# Fitting a helical minibinder to an ABC transporter surface

The surface covered by the binder belongs to a bacterial ABC-type quaternary amine transporter. It combines a loop rich in aromatic side chains, a tyrosine on a strand, and helices bearing both aliphatic and charged residues.

Target sequence, which may be one domain of the protein: MVHNNEIAVEFHDVTYLLKDRPLISNLNFTVKRGEILVLLGRSGCGKTTTMKLINRLLTPSSGEVRIEGISINDWNPIILRRHIGYVIQEIGLFPHFNVAQNVGLVPSLEGWKRDRISQRVNQLLQLVGLDPEQFADRYPDELSGGQRQRVGVARALAADPPLLLMDEPFGGLDPITRIEIQREFRQLQKQLGKTVIFVTHDIQEAFLLASRIGLMKSGKMLLIDTPAEFMKSPEKEVQEFLQCLPFLNQTDYLT

Starting minibinder, 83 residues: MSDEDDKEYKEEILKLIKKNLDEGVDELVKKIKKIRKKIKNGEEVEEKEIKEVERLADFDQWLLSIAPEFSEDYLKKFIKKLK

Backbone model:
Amino acid sequence: MVHNNEIAVEFHDVTYLLKDRPLISNLNFTVKRGEILVLLGRSGCGKTTTMKLINRLLTPSSGEVRIEGISINDWNPIILRRHIGYVIQEIGLFPHFNVAQNVGLVPSLEGWKRDRISQRVNQLLQLVGLDPEQFADRYPDELSGGQRQRVGVARALAADPPLLLMDEPFGGLDPITRIEIQREFRQLQKQLGKTVIFVTHDIQEAFLLASRIGLMKSGKMLLIDTPAEFMKSPEKEVQEFLQCLPFLNQTDYLT
Amino acid sequence: MSDEDDKEYKEEILKLIKKNLDEGVDELVKKIKKIRKKIKNGEEVEEKEIKEVERLADFDQWLLSIAPEFSEDYLKKFIKKLK
């Protein structure tokens, strides 16, 4: 059989029940290697639950999740979680760790030599626009919100994972800083070729970042398509989200 | 640096993770108990209070995902303290 390594993540008829209540219902989609899939939806739509099924913090009640063509159930859980970089909102930094310790966390647990960890940390801080000499010894409460988010991205990249999961990572930032970091992240993702699943409720962020947008509601995928095709959708839920876009030429987001 | 120094560094990181988990379970339980008391008294629970519990739980869950050797202890403490 010819095996196509094009698919990084696959959900096949996935349902997740919490105490008999369906949080995810017959969810089907794929994510191609190197693409940014943005999961868009209102609070409670299943976006965060979907992320937790990918990194195996939750186990599906039925159906199957595959990572790199291998069922999640067949992965060693420790190897799988280190295969995946996870960026969470501002609470995700360890307050008792300085920046270098936060960024180097997973390499430290994997037993890398201290010199290798230090070199990787400096490389990653520079990559996200933070001077290592200025920032490495700082603690999270000495950072701006934008600086904390840059550290979180660096930490997620530290073990060089092929897949990144980002759960509303920029939600706490002021509008100017948010746009700046979004653009920097898009550029960084293109440079590193990472596969990204990005959860947000912000349609403008989805159009800025996405290769494809997946609209979720009530634990189901209503639509998954490129931003251009998403914009053309007659679906009521899509049109409600599109009303939140400013007076911008939407084709500028797609080029 | 020696291999023994590298092992000591890893052990320090694990101790800090454990400390964060121990403090995290205490804070999470405290927030949950506060919400339970409000519900019992008929008081309104603000959306921000619920979201804070969710964020704290997600942080501990993520930390346990990268240091799973602490999962059983964390769960036992959570259940015991929540009672």

All structures and verdicts on binding here are predicted by computation, and none has been measured. In each trial, a script mutates the incumbent, the best design so far. The first incumbent is the starting design, which the model cannot place on the target with confidence.

## Trial 1: D58Q+F59Y+W62E

These mutations remove one charge from binder helix 2 and make two aromatic positions more polar. The old residues have no assignable contacts. The variant ranks worse and is dropped. It too lacks a reliable pose, so the loss of nonpolar surface is only a possible cause.

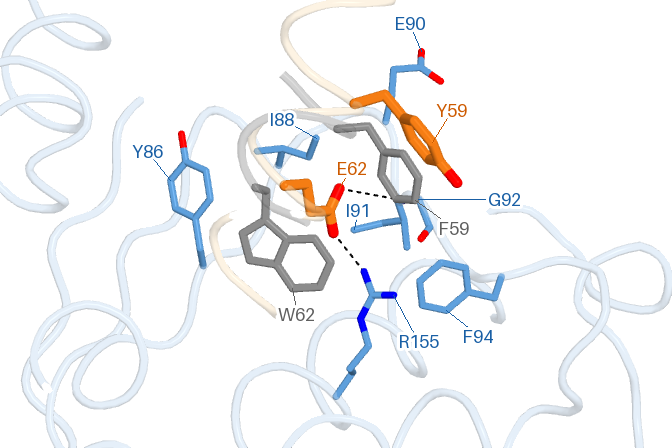
W62E and F59Y, with old side chains gray and new ones orange, near target residues in blue, including Y86, I88 and F94. Each close-up shows one of several predicted models, with close polar atoms joined by dashes; the text follows the consensus of the predictions, so the two can differ.

## Trial 2: I66M

Flexible methionine replaces a branched helix 2 residue whose partners are unknown. The ranking is about the same, and the incumbent stays. With the placement still uncertain, there are no contacts to interpret.

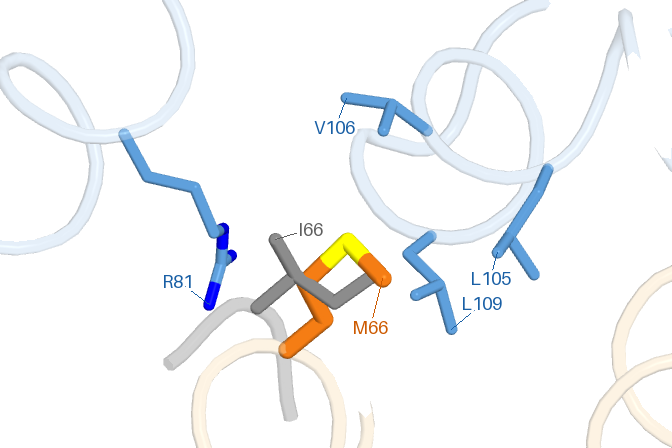
I66M with target R81, L105, V106 and L109.

## Trial 3: I17V+W62F

Two nonpolar side chains shrink, in helices 1 and 2 respectively, neither with established contacts. The model finds binding about as likely as before and again settles on no pose. Neither mutation is kept.

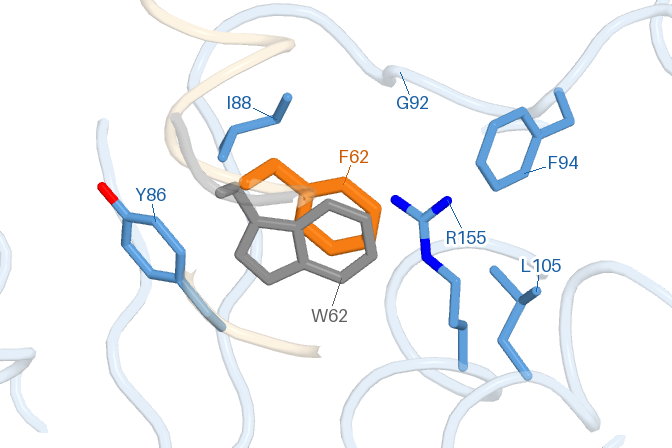
W62F near target Y86, I88, F94 and R155.

## Trial 4: K19L

Leucine replaces a helix 1 lysine of the still unplaced binder. This design ranks better and becomes the incumbent. A credible pose emerges, with L19 against target H96. An uncharged side chain may suit the histidine ring, or leucine may steady the helix in this sequence.

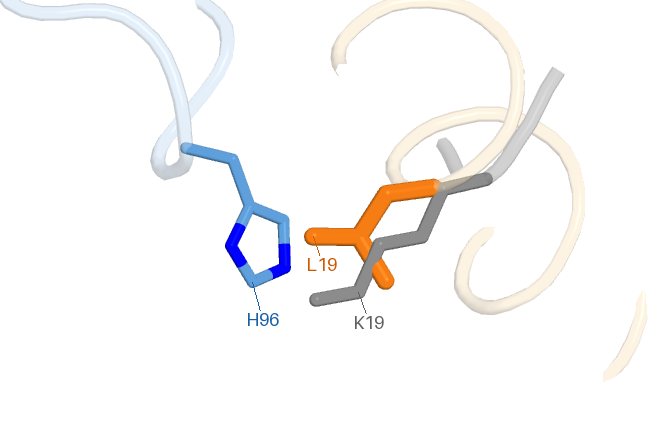
K19L beside target H96.

## Trial 5: I13P+E23N+F59A

In helix 1, I13 touches target Q101 and S108, and E23 hydrogen-bonds to target H96. In helix 2, F59 rests on target I88 and G92. The triple mutant ranks worse and loses its defined pose. Proline probably disturbs the helix, although the shorter side chains at 23 and 59 could also contribute.

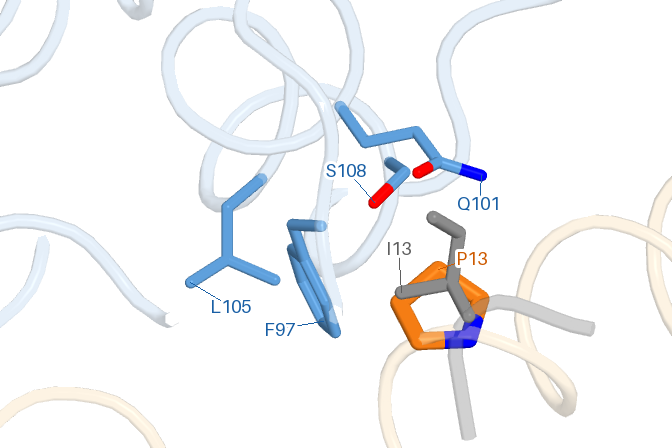
I13P with target F97, Q101, L105 and S108.

## Trial 6: N20Q+P68A

N20, in helix 1, lies against target F94, H96 and F97, while P68, in helix 3, makes no persistent target contact. By the model, the variant is far less likely to bind. It cannot be placed reliably, leaving open whether the longer amide, an effect of the lost proline on the fold, or their combination is responsible.

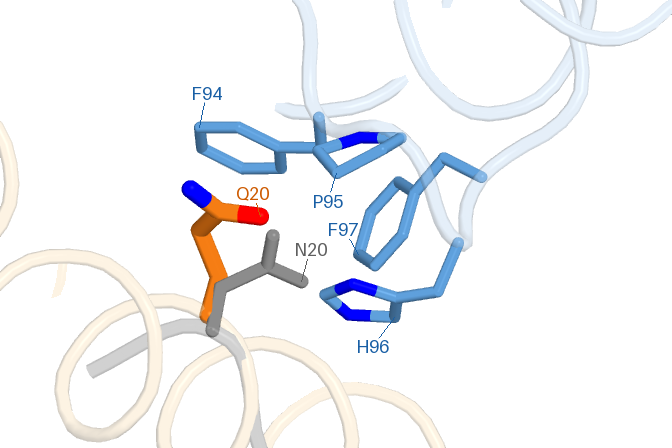
N20Q at target F94, P95, H96 and F97.

## Trial 7: R55N

Asparagine replaces a helix 2 arginine that forms a salt bridge with target E90. The result ranks worse. N55 only grazes E90, and binder W62 loses contact with target I88. A short, neutral side chain cannot preserve the ion pair, and its loss may shift the helix.

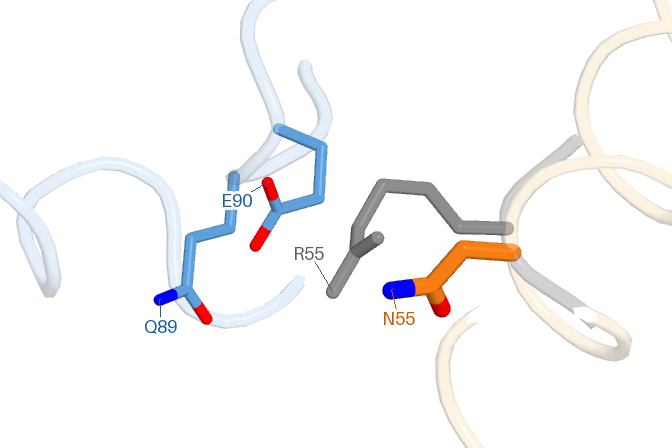
R55N beside target Q89 and E90.

## Trial 8: N20Q+S71G

N20, which meets target F94, H96 and F97, again becomes glutamine, now alongside a mutation at S71, a helix 3 residue with no lasting target contact. The pair ranks better, and both mutations are carried forward. Q20 retains only the F94 contact, so the contacts do not explain the gain. The contrast with trial 6 suggests that the accompanying helix 3 mutation matters, perhaps through the binder's fold.

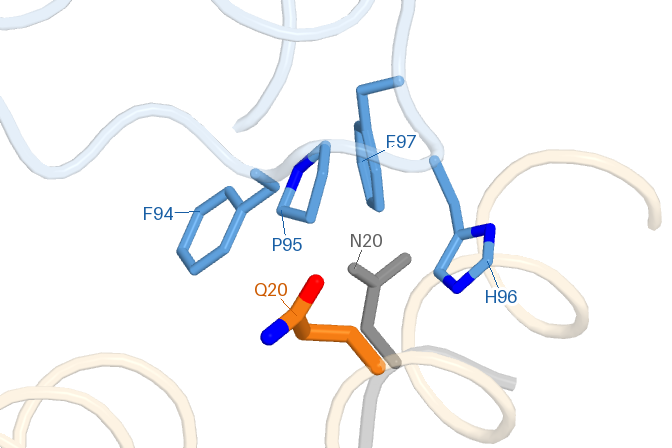
N20Q with the target loop from F94 to F97.

## Trial 9: K10T+L16W+E23N

Along helix 1, K10 brushes target S108 and L109, L16 sits against target F97, and E23 hydrogen-bonds to target H96. Predicted binding becomes far less likely, and no dependable pose remains. Tryptophan may be too bulky beside F97, or asparagine too short to reach H96, but these effects cannot be separated.

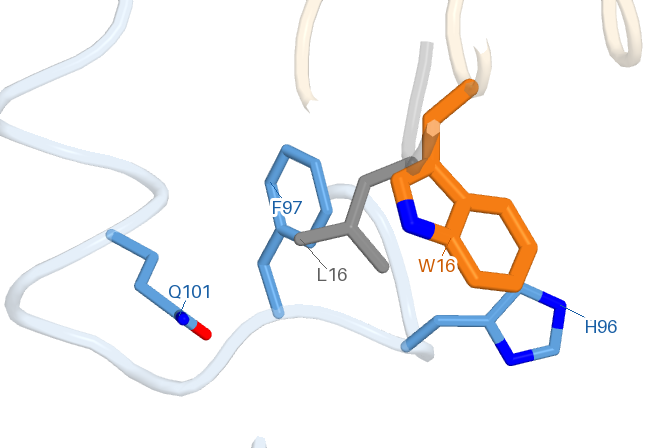
L16W with target H96, F97 and Q101.

## Trial 10: Q61W+W62K

In helix 2, Q61 touches target L57, while W62 nestles among target Y86, I88, F94, L105 and R155. The variant ranks far worse, with no trustworthy placement. Lysine is probably a poor substitute for a broad ring among nonpolar groups and a positive arginine, though the added bulk at 61 may share the blame.

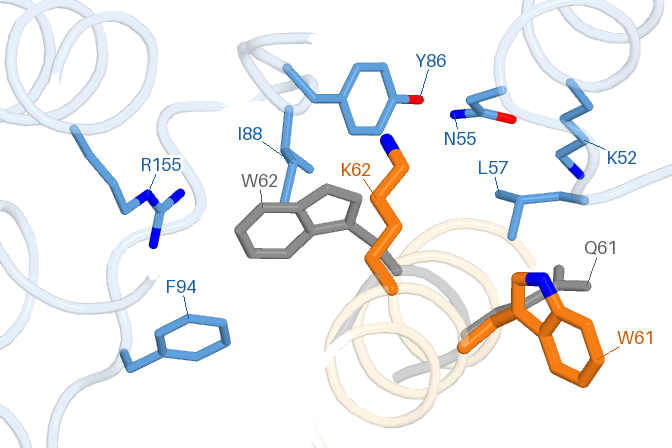
W62K and Q61W, overlaid on the earlier design's pose, near target L57, Y86, I88, F94 and R155.

## Trial 11: I17S

Serine replaces the helix 1 isoleucine that leans on target L105 and L109. This mutation alone makes the design far less likely to bind, by the model. The pose becomes uncertain. A small hydroxyl group presumably cannot cover the two leucines as a branched hydrocarbon does.

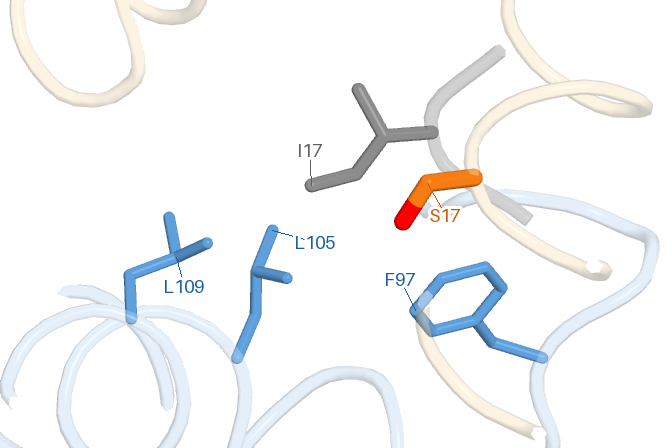
I17S with target F97, L105 and L109.

## Trial 12: L19K+E47K

L19, against target H96, reverts to lysine, and E47, a helix 2 residue that skims target S43, reverses its charge. Together they rank worse. K19 still meets H96, K47 has no stable target partner, and the salt bridge from binder R55 to target E90 disappears. The added positive charge may shift the binder, but neither mutation is isolated.

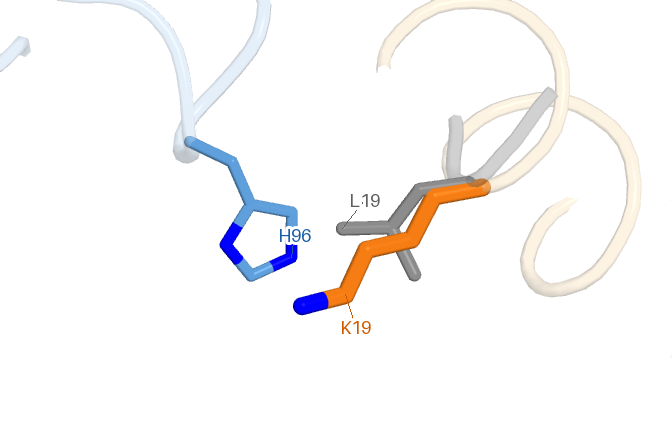
L19K beside target H96.

## Trial 13: L19E+E23D+W62Y

Binder L19 and E23 both engage target H96, and W62 occupies the patch around target F94. The design ranks far worse. E19 and D23 lose hold of H96. Y62 keeps target Y86, I88 and R155, hydrogen-bonding to the last, but gives up F94 and L105.

Elsewhere, binder I13 and L14 gain target L109 and binder I66 gains target V106, while contacts with target I117, Q101 and R81 are lost. The binder appears to slide away from the aromatic loop into a less favorable position.

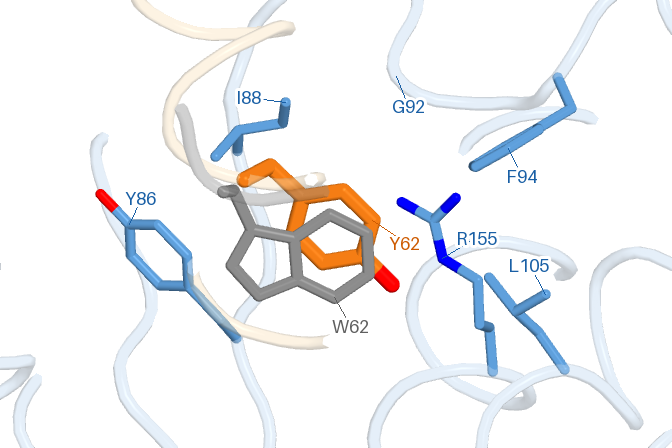
W62Y among target Y86, I88, F94, L105 and R155.

## Trial 14: K10Y+D58M+F59M

Binder K10 lightly touches target S108 and L109, D58 forms a salt bridge with target K52, and F59 covers target I88, G92 and F94. The model rates this variant more likely to bind, making it the incumbent.

Y10 settles against S108, M58 lies along target K52 and Y86, and M59 keeps the phenylalanine's partners. Added packing may outweigh the loss of the salt bridges from both D58 and binder R55, although no single mutation can take the credit.

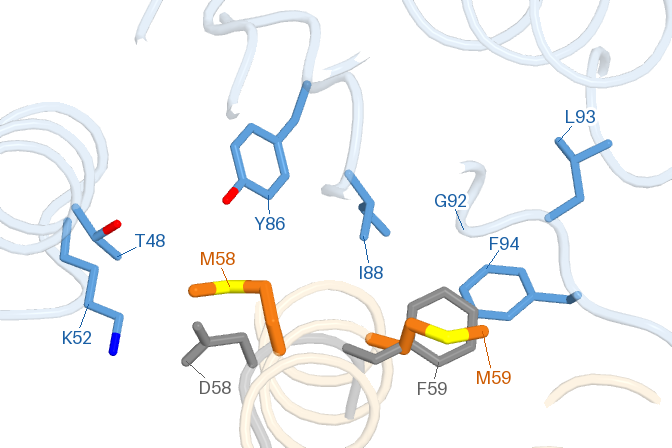
F59M and D58M with target K52, Y86, I88, G92 and F94.

## Trial 15: L63F

Phenylalanine replaces a helix 2 leucine in contact with target F94. The ranking is far worse. F63 still meets F94, and binder R55 regains contact with target E90, but binder Y9, Y10 and L16 part from target I117, S108 and Q101, respectively. The larger ring may act as a wedge that displaces helix 1.

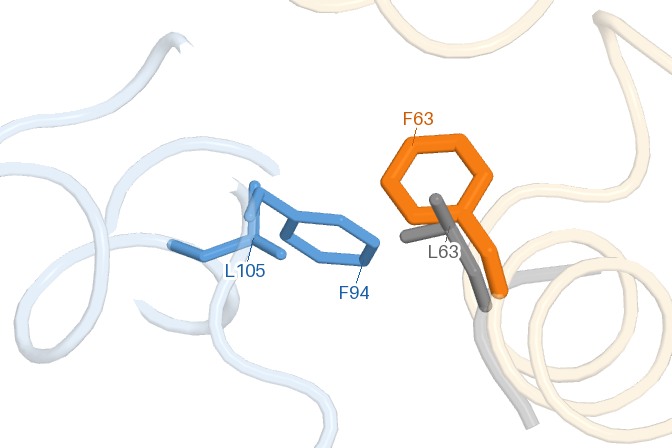
L63F with target F94 and L105.

## Trial 16: L19A

The binder leucine resting on target H96 is trimmed to alanine. This variant ranks worse. A19 still touches H96, while binder W62 loses target I88. A methyl group probably covers the histidine less fully, which may loosen the wider fit.

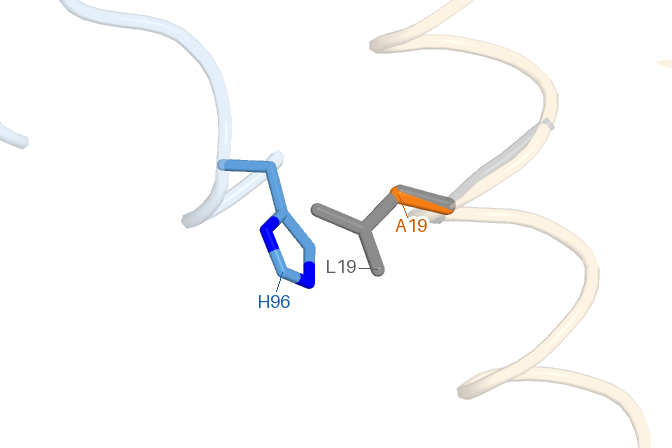
L19A beside target H96.

## Trial 17: L19K

The same leucine at target H96 becomes lysine, with no accompanying mutation. The ranking is essentially unchanged, and the incumbent keeps L19. K19 maintains the H96 contact, although binder L16 loses its own. Lysine's hydrocarbon stem can plausibly stand in for leucine here, so the advantage seen in trial 4 seems to depend on the surrounding sequence.

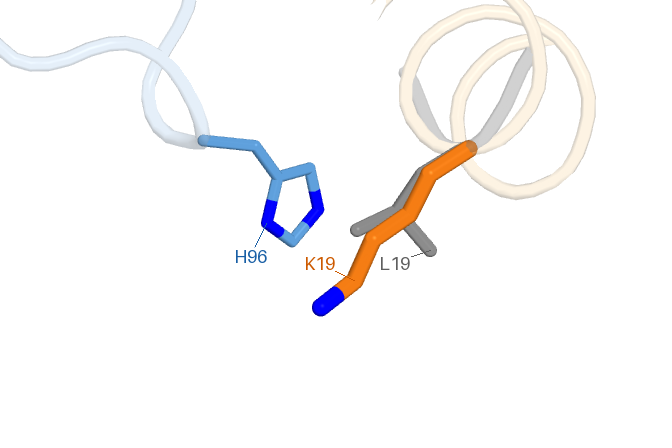
L19K with target H96.

## The final design: K10Y+K19L+N20Q+D58M+F59M+S71G

The best design overall comes from trial 14 and includes the mutations of trials 4 and 8. It ranks far better than the start, and its interface is predicted with confidence.

Final sequence: MSDEDDKEYYEEILKLIKLQLDEGVDELVKKIKKIRKKIKNGEEVEEKEIKEVERLAMMDQWLLSIAPEFGEDYLKKFIKKLK

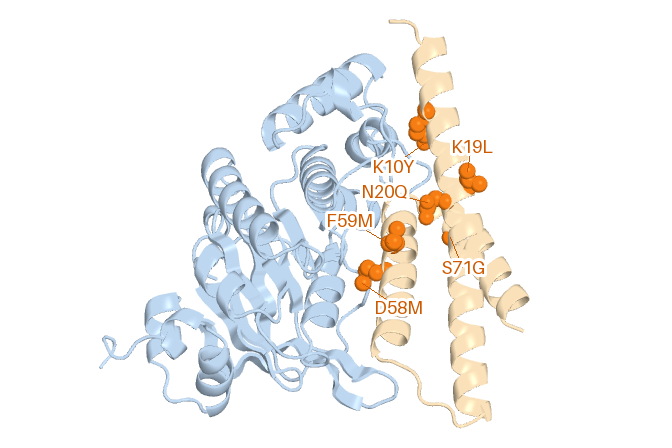
The whole final complex, with the target pale blue, the binder pale orange and side chains that differ from the start as orange spheres.

## What this target wants from a binder

The predictions favor two helices presenting a largely nonpolar face to target Y86, I88, the F94 to F97 loop, L105 and L109. The clearest evidence comes from single mutations in the binder: position 17 calls for a hydrophobic side chain such as isoleucine, and position 63 for leucine over the bulkier phenylalanine. Position 19 suits a substantial hydrocarbon segment against target H96, supplied by leucine or, in the final background, lysine.

Binder W62 spans the aromatic and aliphatic patch, flanked by M58 and M59. I13, L16 and Y10 extend the packing along helix 1, and E23 supplies a hydrogen bond to target H96. These choices rest on modelled contacts and combined mutations, so their individual weights are less certain. At the edge, binder D3 and D6 pair with target K113, though neither is tested.

The predictions disfavor small polar or charged residues in the nonpolar center, extra bulk where the fit is already close, and removal of a salt bridge without compensating packing. They also suggest caution with proline inside helix 1 and with mutations in helix 3, which can affect the ranking without steadily touching the target.